The target was a WD domain, G-beta repeat protein from Ancylostoma.

Target sequence: MYCEFIDDKLLASSSNGFNGYGCEISIWDIRTRKLLRELRGHEGSVPCVAGLTQQVTLKKLLMSVSMDRSIRIWNIEDGGTLLLQRFSAIPE

Starting binder sequence: SLSEKKALERAILNLVVRQIANLARLIAGGSASGAKKAFLADIAKALLKIAKKFLKDKKKFKKALKSFKKVLKSYSKKDAKKLEKDLVDAYNSN

Backbone model:
């Protein structure tokens, strides 16, 4: 499981997936501990996320990397994917 | 609008830098296997391709690369040199 503070109000978490389970990213309200949203679309586990709030626009964005060999940027407020980049490089 | 596009581009660059730092911490934490290391290196290459599309300031790129290289040196000197060369070549090829 990976956790990242987006700001002082929101926490993002991803699970250690096994056999494709736990591919969603959960967005939590830190104060209330309520699950606000699940970001769905990845087809493999998500070992790492990074988030920020844009200073001028105040939009909240999250970037995720997945074992499905994709990178996504999300609008946290509506759960939409703003960017999807697939990669096919073979390790080694 | 143009100002919204530039704001998104700067946010994407900042996210790439943060994600590279997060990957470096994950690698330095020692939980990654050899196959997972290779996958994380491929992710780092893909992140730099994204950054290259939006990067307008070479100083920010060099700063991010220096931070990433520092963590990779604690991991493997050979892997760090190879990854650094691949990243620089990808940046310069466009």
């Amino acid at each position: 499981m990976y956790c990242e503070f987006i700001d002082d109000k929101l926490l993002a978490s991803s699970s250690n997936g096994f056999n494709g389970y736990g591919c969603e990213i959960s967005i939590w309200d830190i104060r209330t501990r309520k699950l606000l949203r699940e970001l769905r679309g990845h087809e493999g586990s998500v070992p790492c996320v990074a988030g920020l709030t844009q200073q001028v626009t105040l939009k909240k964005l999250l970037m995720s990397v997945s074992m499905d060999r994709s990178i996504r940027i999300w609008n946290i407020e509506d759960g939409g994917t703003l960017l999807l980049q697939r990669f096919s490089a073979i390790p080694e | 609008s143009l100002s919204e596009k530039k704001a998104l581009e700067r946010a994407i660059l900042n996210l790439v830098v943060r994600q590279i730092a997060n990957l470096a911490r994950l690698i330095a934490g020692g939980s990654a296997s050899g196959a997972k290391k290779a996958f994380l290196a491929d992710i780092a290459k893909a992140l730099l391709k994204i950054a290259k599309k939006f990067l307008k300031d070479k100083k920010k790129f060099k700063k991010a690369l220096k931070s990433f290289k520092k963590v990779l040196k604690s991991y493997s000197k050979k892997d760090a040199k190879k990854l650094e060369k691949d990243l620089v070549d990808a940046y310069n090829s466009n």

All structures and binding effects described here were predictions, made by evaluating modelled interfaces, and none was measured.

The first variant, A7->K, was a much poorer predicted binder than the starting design. A7, on the binder's first helix, had only grazed target Q54, and with lysine there the binder could not be placed reliably. So marginal a contact did not explain so large an effect.

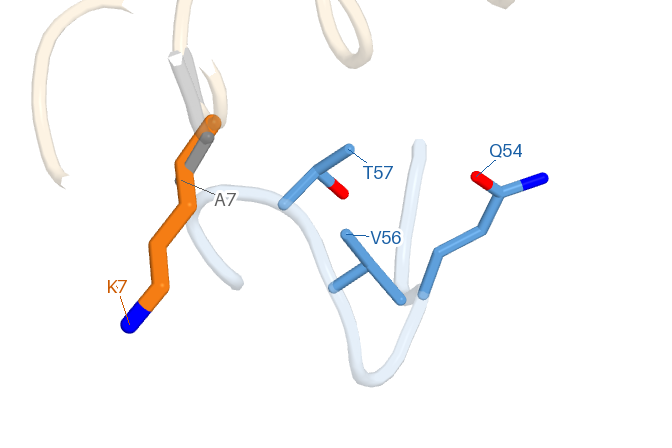
A7->K beside target Q54, V56 and T57, with the old side chain in gray, the new one in orange and target residues in blue. Dashes in these pictures mark polar contacts in a single prediction; the description keeps to bonds found in a majority of the models.

I12->H/N22->R/I43->V was predicted to destabilize the complex severely, leaving no dependable model. Binder I12 had rested against target I73, and I43, on the second helix, against target V65 and F87. Binder N22 had hydrogen-bonded to target Y2 and the backbone of V49. Arginine may have been too long for those bonds, but the accompanying edits could equally have been responsible.

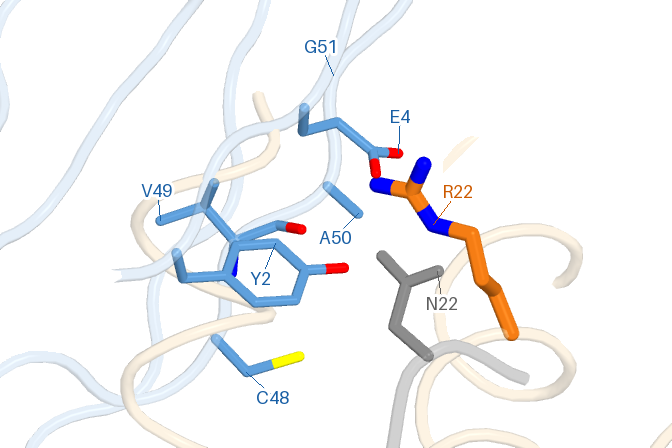
N22->R, overlaid on the earlier design's pose, near target Y2, C48 and V49.

L15->V gave a poorer predicted binder. On the first helix, L15 had covered target strand residues A50, G51, L52 and M63, whereas valine reached only L52 and M63. Binder R18 gained a salt bridge to target E4 and a contact with A50, but that did not make up the difference. Leucine's extra length probably mattered for reaching the surface over the small alanine and glycine.

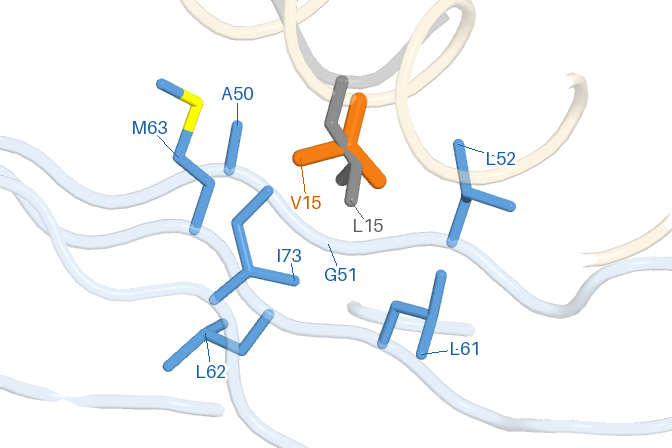
L15->V with target A50, G51, L52 and M63.

With L26->A/I43->L/K53->E, the complex was predicted to be greatly destabilized, and its arrangement became uncertain. Binder L26 had just brushed target P47, I43 had lain on target V65 and F87, and K53 had no consistent partner. The variant trimmed a hydrophobic side chain, reshaped another and reversed a charge, and these effects could not be separated.

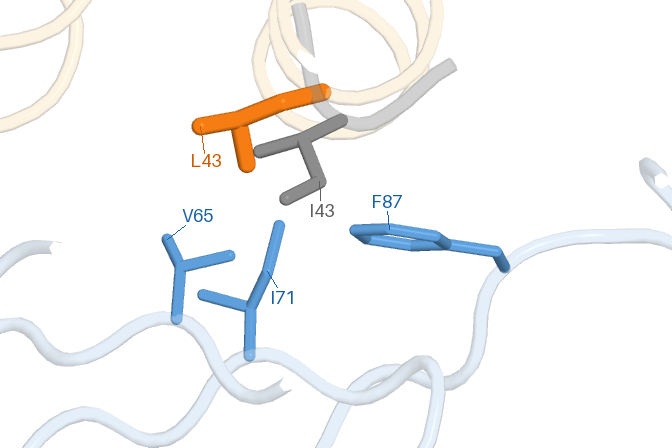
I43->L next to target V65, I71 and F87.

N22->K on its own made a far poorer predicted binder, with no trustworthy placement. The binder's asparagine had fitted against target Y2 and C48 while hydrogen-bonding to Y2 and the V49 backbone. A short amide can both donate and accept hydrogen bonds, whereas lysine, like the arginine tried earlier, is long, charged and only donates. The site seemed to need the compact, neutral group.

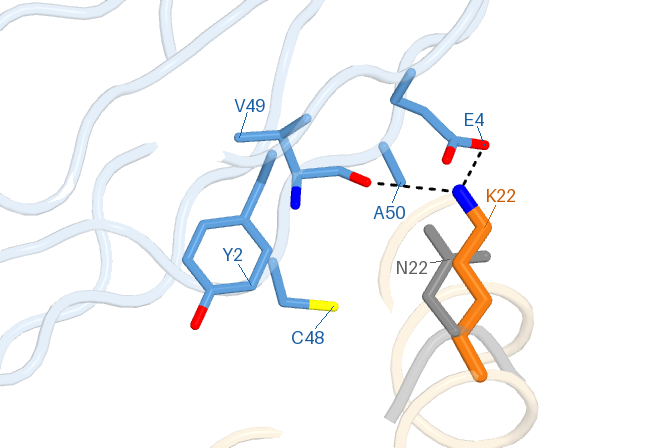
N22->K among target Y2, E4, C48 and V49.

L23->Q was predicted to destabilize the complex strongly. Binder L23, on the first helix, had leaned on target C48, and the glutamine variant yielded no convincing complex. Cysteine is a largely nonpolar neighbor, so an amide there may have given up water without finding hydrogen-bond partners in return.

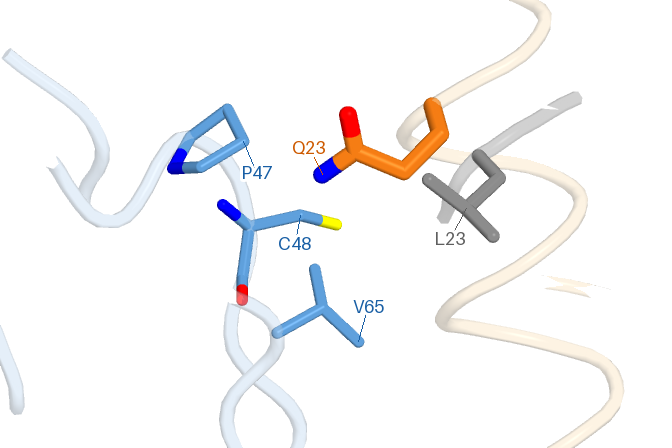
L23->Q, superimposed on the earlier design's pose, with target P47, C48 and V65.

A much poorer predicted binder came from F39->L/D42->L/I43->N, whose position on the target was unresolved. All three original side chains, on the binder's second helix, had touched target F87, with F39 also reaching S66, M67 and R69, and I43 reaching V65. The variant rebuilt much of the surface facing that aromatic ring at once, so no individual edit could be blamed.

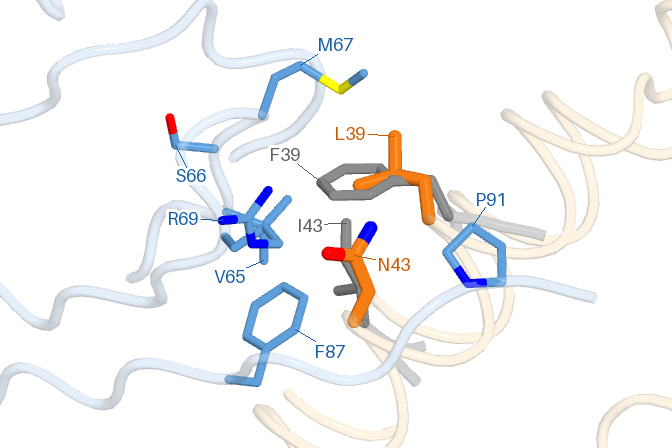
F39->L and I43->N, laid over the earlier design's pose, near target V65, M67, R69 and F87.

For L47->M, the prediction was a heavily destabilized complex without a well-defined geometry. Binder L47, on the second helix, had nestled against target M63 and I71. Methionine is also hydrophobic, but it is unbranched and more flexible, which suggested that this spot depended on leucine's shape as well as its greasiness.

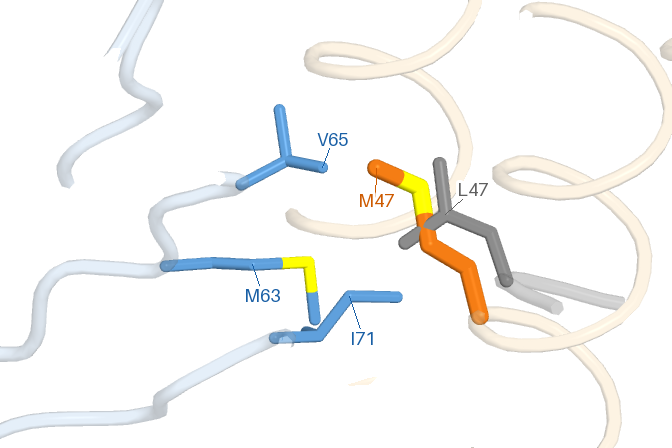
L47->M facing target M63, V65 and I71.

I43->T was predicted to stabilize the complex, and this variant became the working design. The binder's threonine sat against target V65 and F87, just as isoleucine had, so the contacts did not account for the gain. Threonine keeps the branch at the beta carbon while being smaller and partly polar, which may have suited the space. Valine, leucine and asparagine had appeared here only alongside other edits, so they offered no clean comparison.

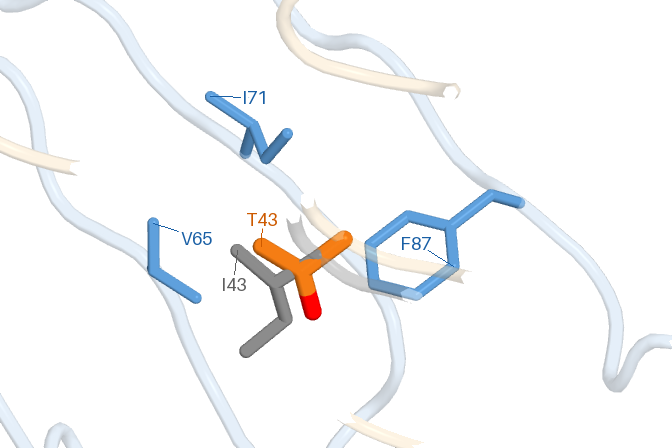
I43->T against target V65, I71 and F87.

Built on that design, A7->K/L23->A/K49->R was a far poorer predicted binder and could not be docked with any certainty. In the working design, binder A7 touched target V56, L23 still lay on target C48, and K49 had no lasting contact. Alanine, like glutamine before it, may have failed to supply leucine's nonpolar cover for C48, although this variant did not test that separately.

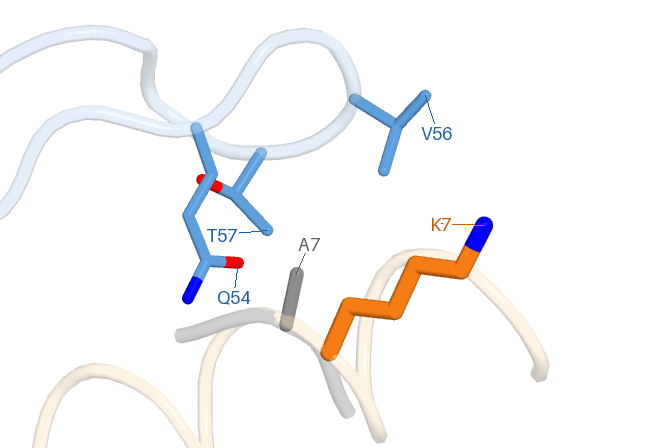
A7->K near target Q54, V56 and T57.

A7->K alone, now in the presence of T43, was predicted to destabilize the complex sharply. The binder's alanine had rested on V56 in a target loop, and no reliable model showed where the lysine went. Threonine at binder position 43 was evidently not enough to accommodate this edit, and the small contact at stake again offered little explanation.

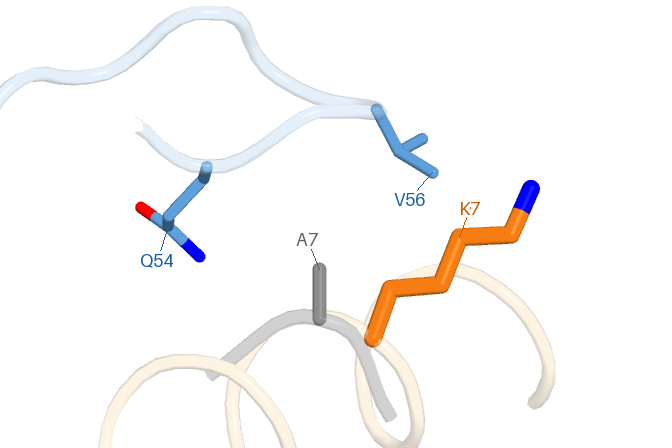
A7->K alongside target Q54 and V56.

L15->Y produced a much poorer predicted binder, lacking any settled orientation. Binder L15 had fitted closely over target A50, G51, L52 and M63. Tyrosine's rigid ring and hydroxyl were probably too bulky for this mostly nonpolar patch. Together with the milder loss for valine, that pointed to a narrow size preference.

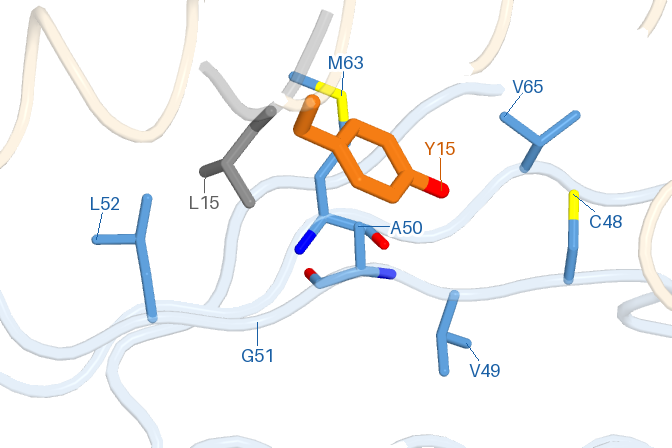
L15->Y, placed on the earlier design's pose, with target A50, G51, L52 and M63.

The combination L15->V/L26->F/I50->L was also predicted to destabilize the complex greatly, and gave no credible structure. Besides the L15 patch, it disturbed binder L26, which now lay on target P47 and C48, and binder I50, which met target I71, L83 and Q85. Valine at position 15 had already been unfavorable alone. The other edits, though both hydrophobic, may have added mismatches of shape.

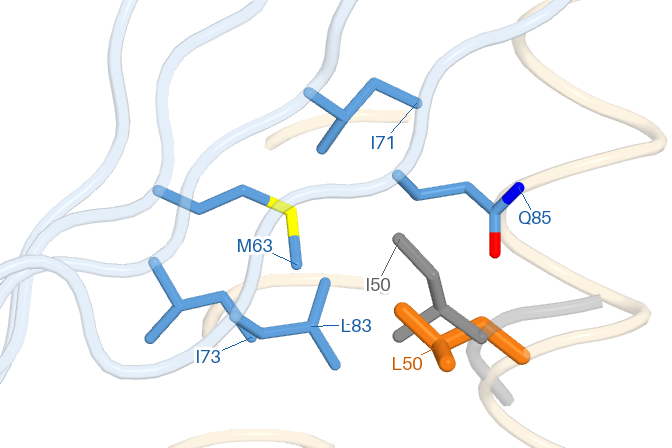
I50->L, overlaid on the earlier design's pose, among target I71, I73, L83 and Q85.

Adding just a methyl group, G34->A made a far poorer predicted binder whose location on the target was unclear. G34, in the binder's second helix, had no persistent target contact, so the interface gave no explanation. Glycine may have allowed a backbone conformation or a close approach within the binder that alanine did not.

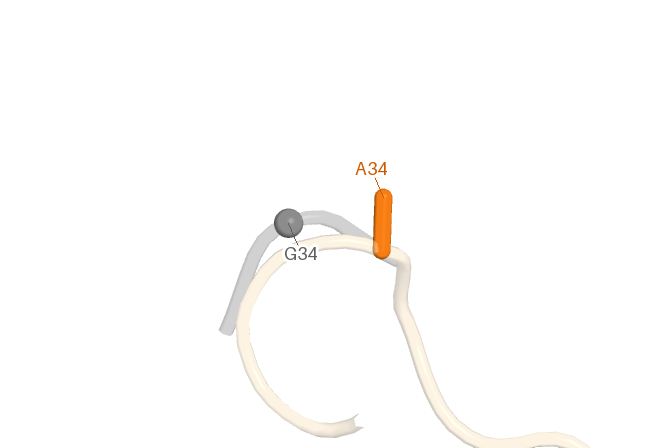
G34->A, superimposed on the earlier design's pose, with no target residue near enough to be drawn.

A11->Q/L15->F/F54->N was predicted to destabilize the complex substantially, leaving the new contacts undefined. Binder A11 had been tucked against target L52 and Q54, L15 against A50, G51, L52 and M63, and F54 against L83. Phenylalanine may have crowded position 15, as proposed for tyrosine. However, enlarging A11 or making F54 polar could also have done the damage.

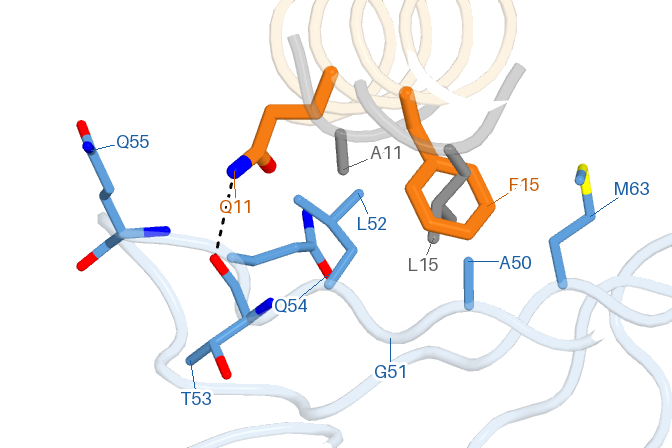
L15->F and A11->Q with target A50, G51, L52, Q54 and M63.

A7->K/A38->K/F39->L was a much better predicted binder and became the new working design. At binder position 7, the contact with target V56 gave way to a hydrogen bond from the binder's backbone to target Q54. Binder A38 had lacked a regular partner, but K38 reached the backbone of I90 in a target loop and hydrogen-bonded to it. Binder F39 had lain on target M67 and F87, whereas L39 lay on M67 and R69. Nearby, binder K36 picked up target M67, and binder L40 picked up target P47.

The smaller leucine may have let the second helix settle against these loops while K38 tethered it, but no edit could be credited individually. A7->K had been strongly unfavorable alone, and F39->L had been part of an unfavorable combination, so their effects probably depended on the surrounding sequence.

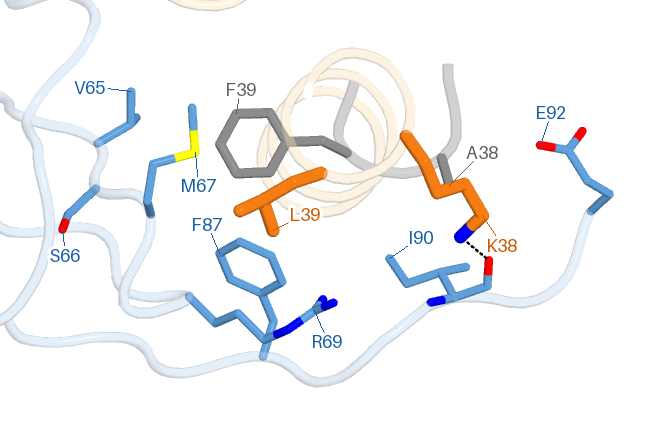
F39->L and A38->K near target M67, R69, F87 and I90.

On this background, K49->R was predicted to destabilize the complex markedly, and the binder no longer had a dependable placement. K49, on the binder's second helix, had made no sustained target contact, and arginine preserved its charge. The contacts therefore left the result unexplained, and the edit was not kept.

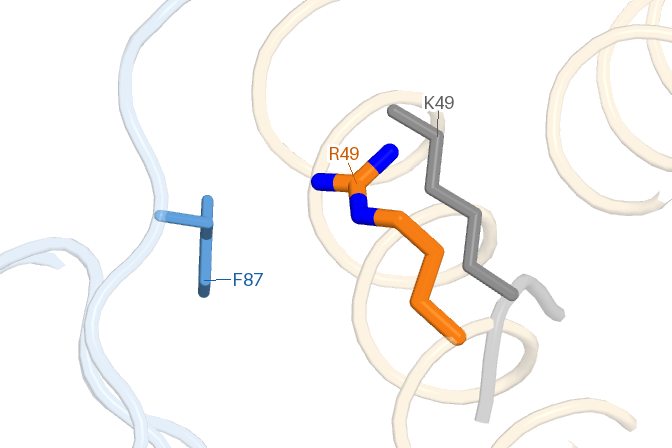
K49->R in the vicinity of target F87.

The best design overall carried A7->K/A38->K/F39->L/I43->T. It was a much better predicted binder than the starting design, and its interface was modelled with confidence.

Final binder sequence: SLSEKKKLERAILNLVVRQIANLARLIAGGSASGAKKKLLADTAKALLKIAKKFLKDKKKFKKALKSFKKVLKSYSKKDAKKLEKDLVDAYNSN

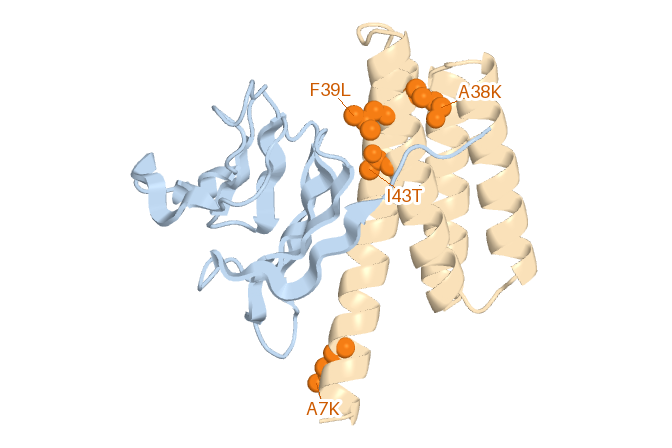
The whole final complex, with the target in pale blue, the binder in pale orange and side chains that differ from the start as orange spheres.

For this target, the predictions favored closely fitted aliphatic side chains on its strands, accompanied by specific polar contacts. On the binder's first helix, that meant leucine at 15 over target A50, G51, L52 and M63, and leucine at 23 against C48. Asparagine was preferred at 22, where it bonded to target Y2 and the V49 backbone. In the final model, binder Q19 also bonded to the backbone of target C48 and M63, and binder R18 paired with target E4, although neither was edited.

On the second helix, the predictions favored threonine at 43 against target V65 and F87, and leucine at 47 against I71. Lysine at 38, reaching the target I90 backbone, and leucine at 39, beside target M67 and R69, were favored as a set with lysine at 7. Binder D42 completed that region with a salt bridge to target R69.

The predictions argued against a shorter or aromatic residue at binder position 15, a long cationic one at 22, a polar one at 23, methionine at 47, and lysine at 7 without its companion edits. They also favored leaving G34 and K49 alone, since even conservative edits outside the steady contacts were predicted to carry a large cost.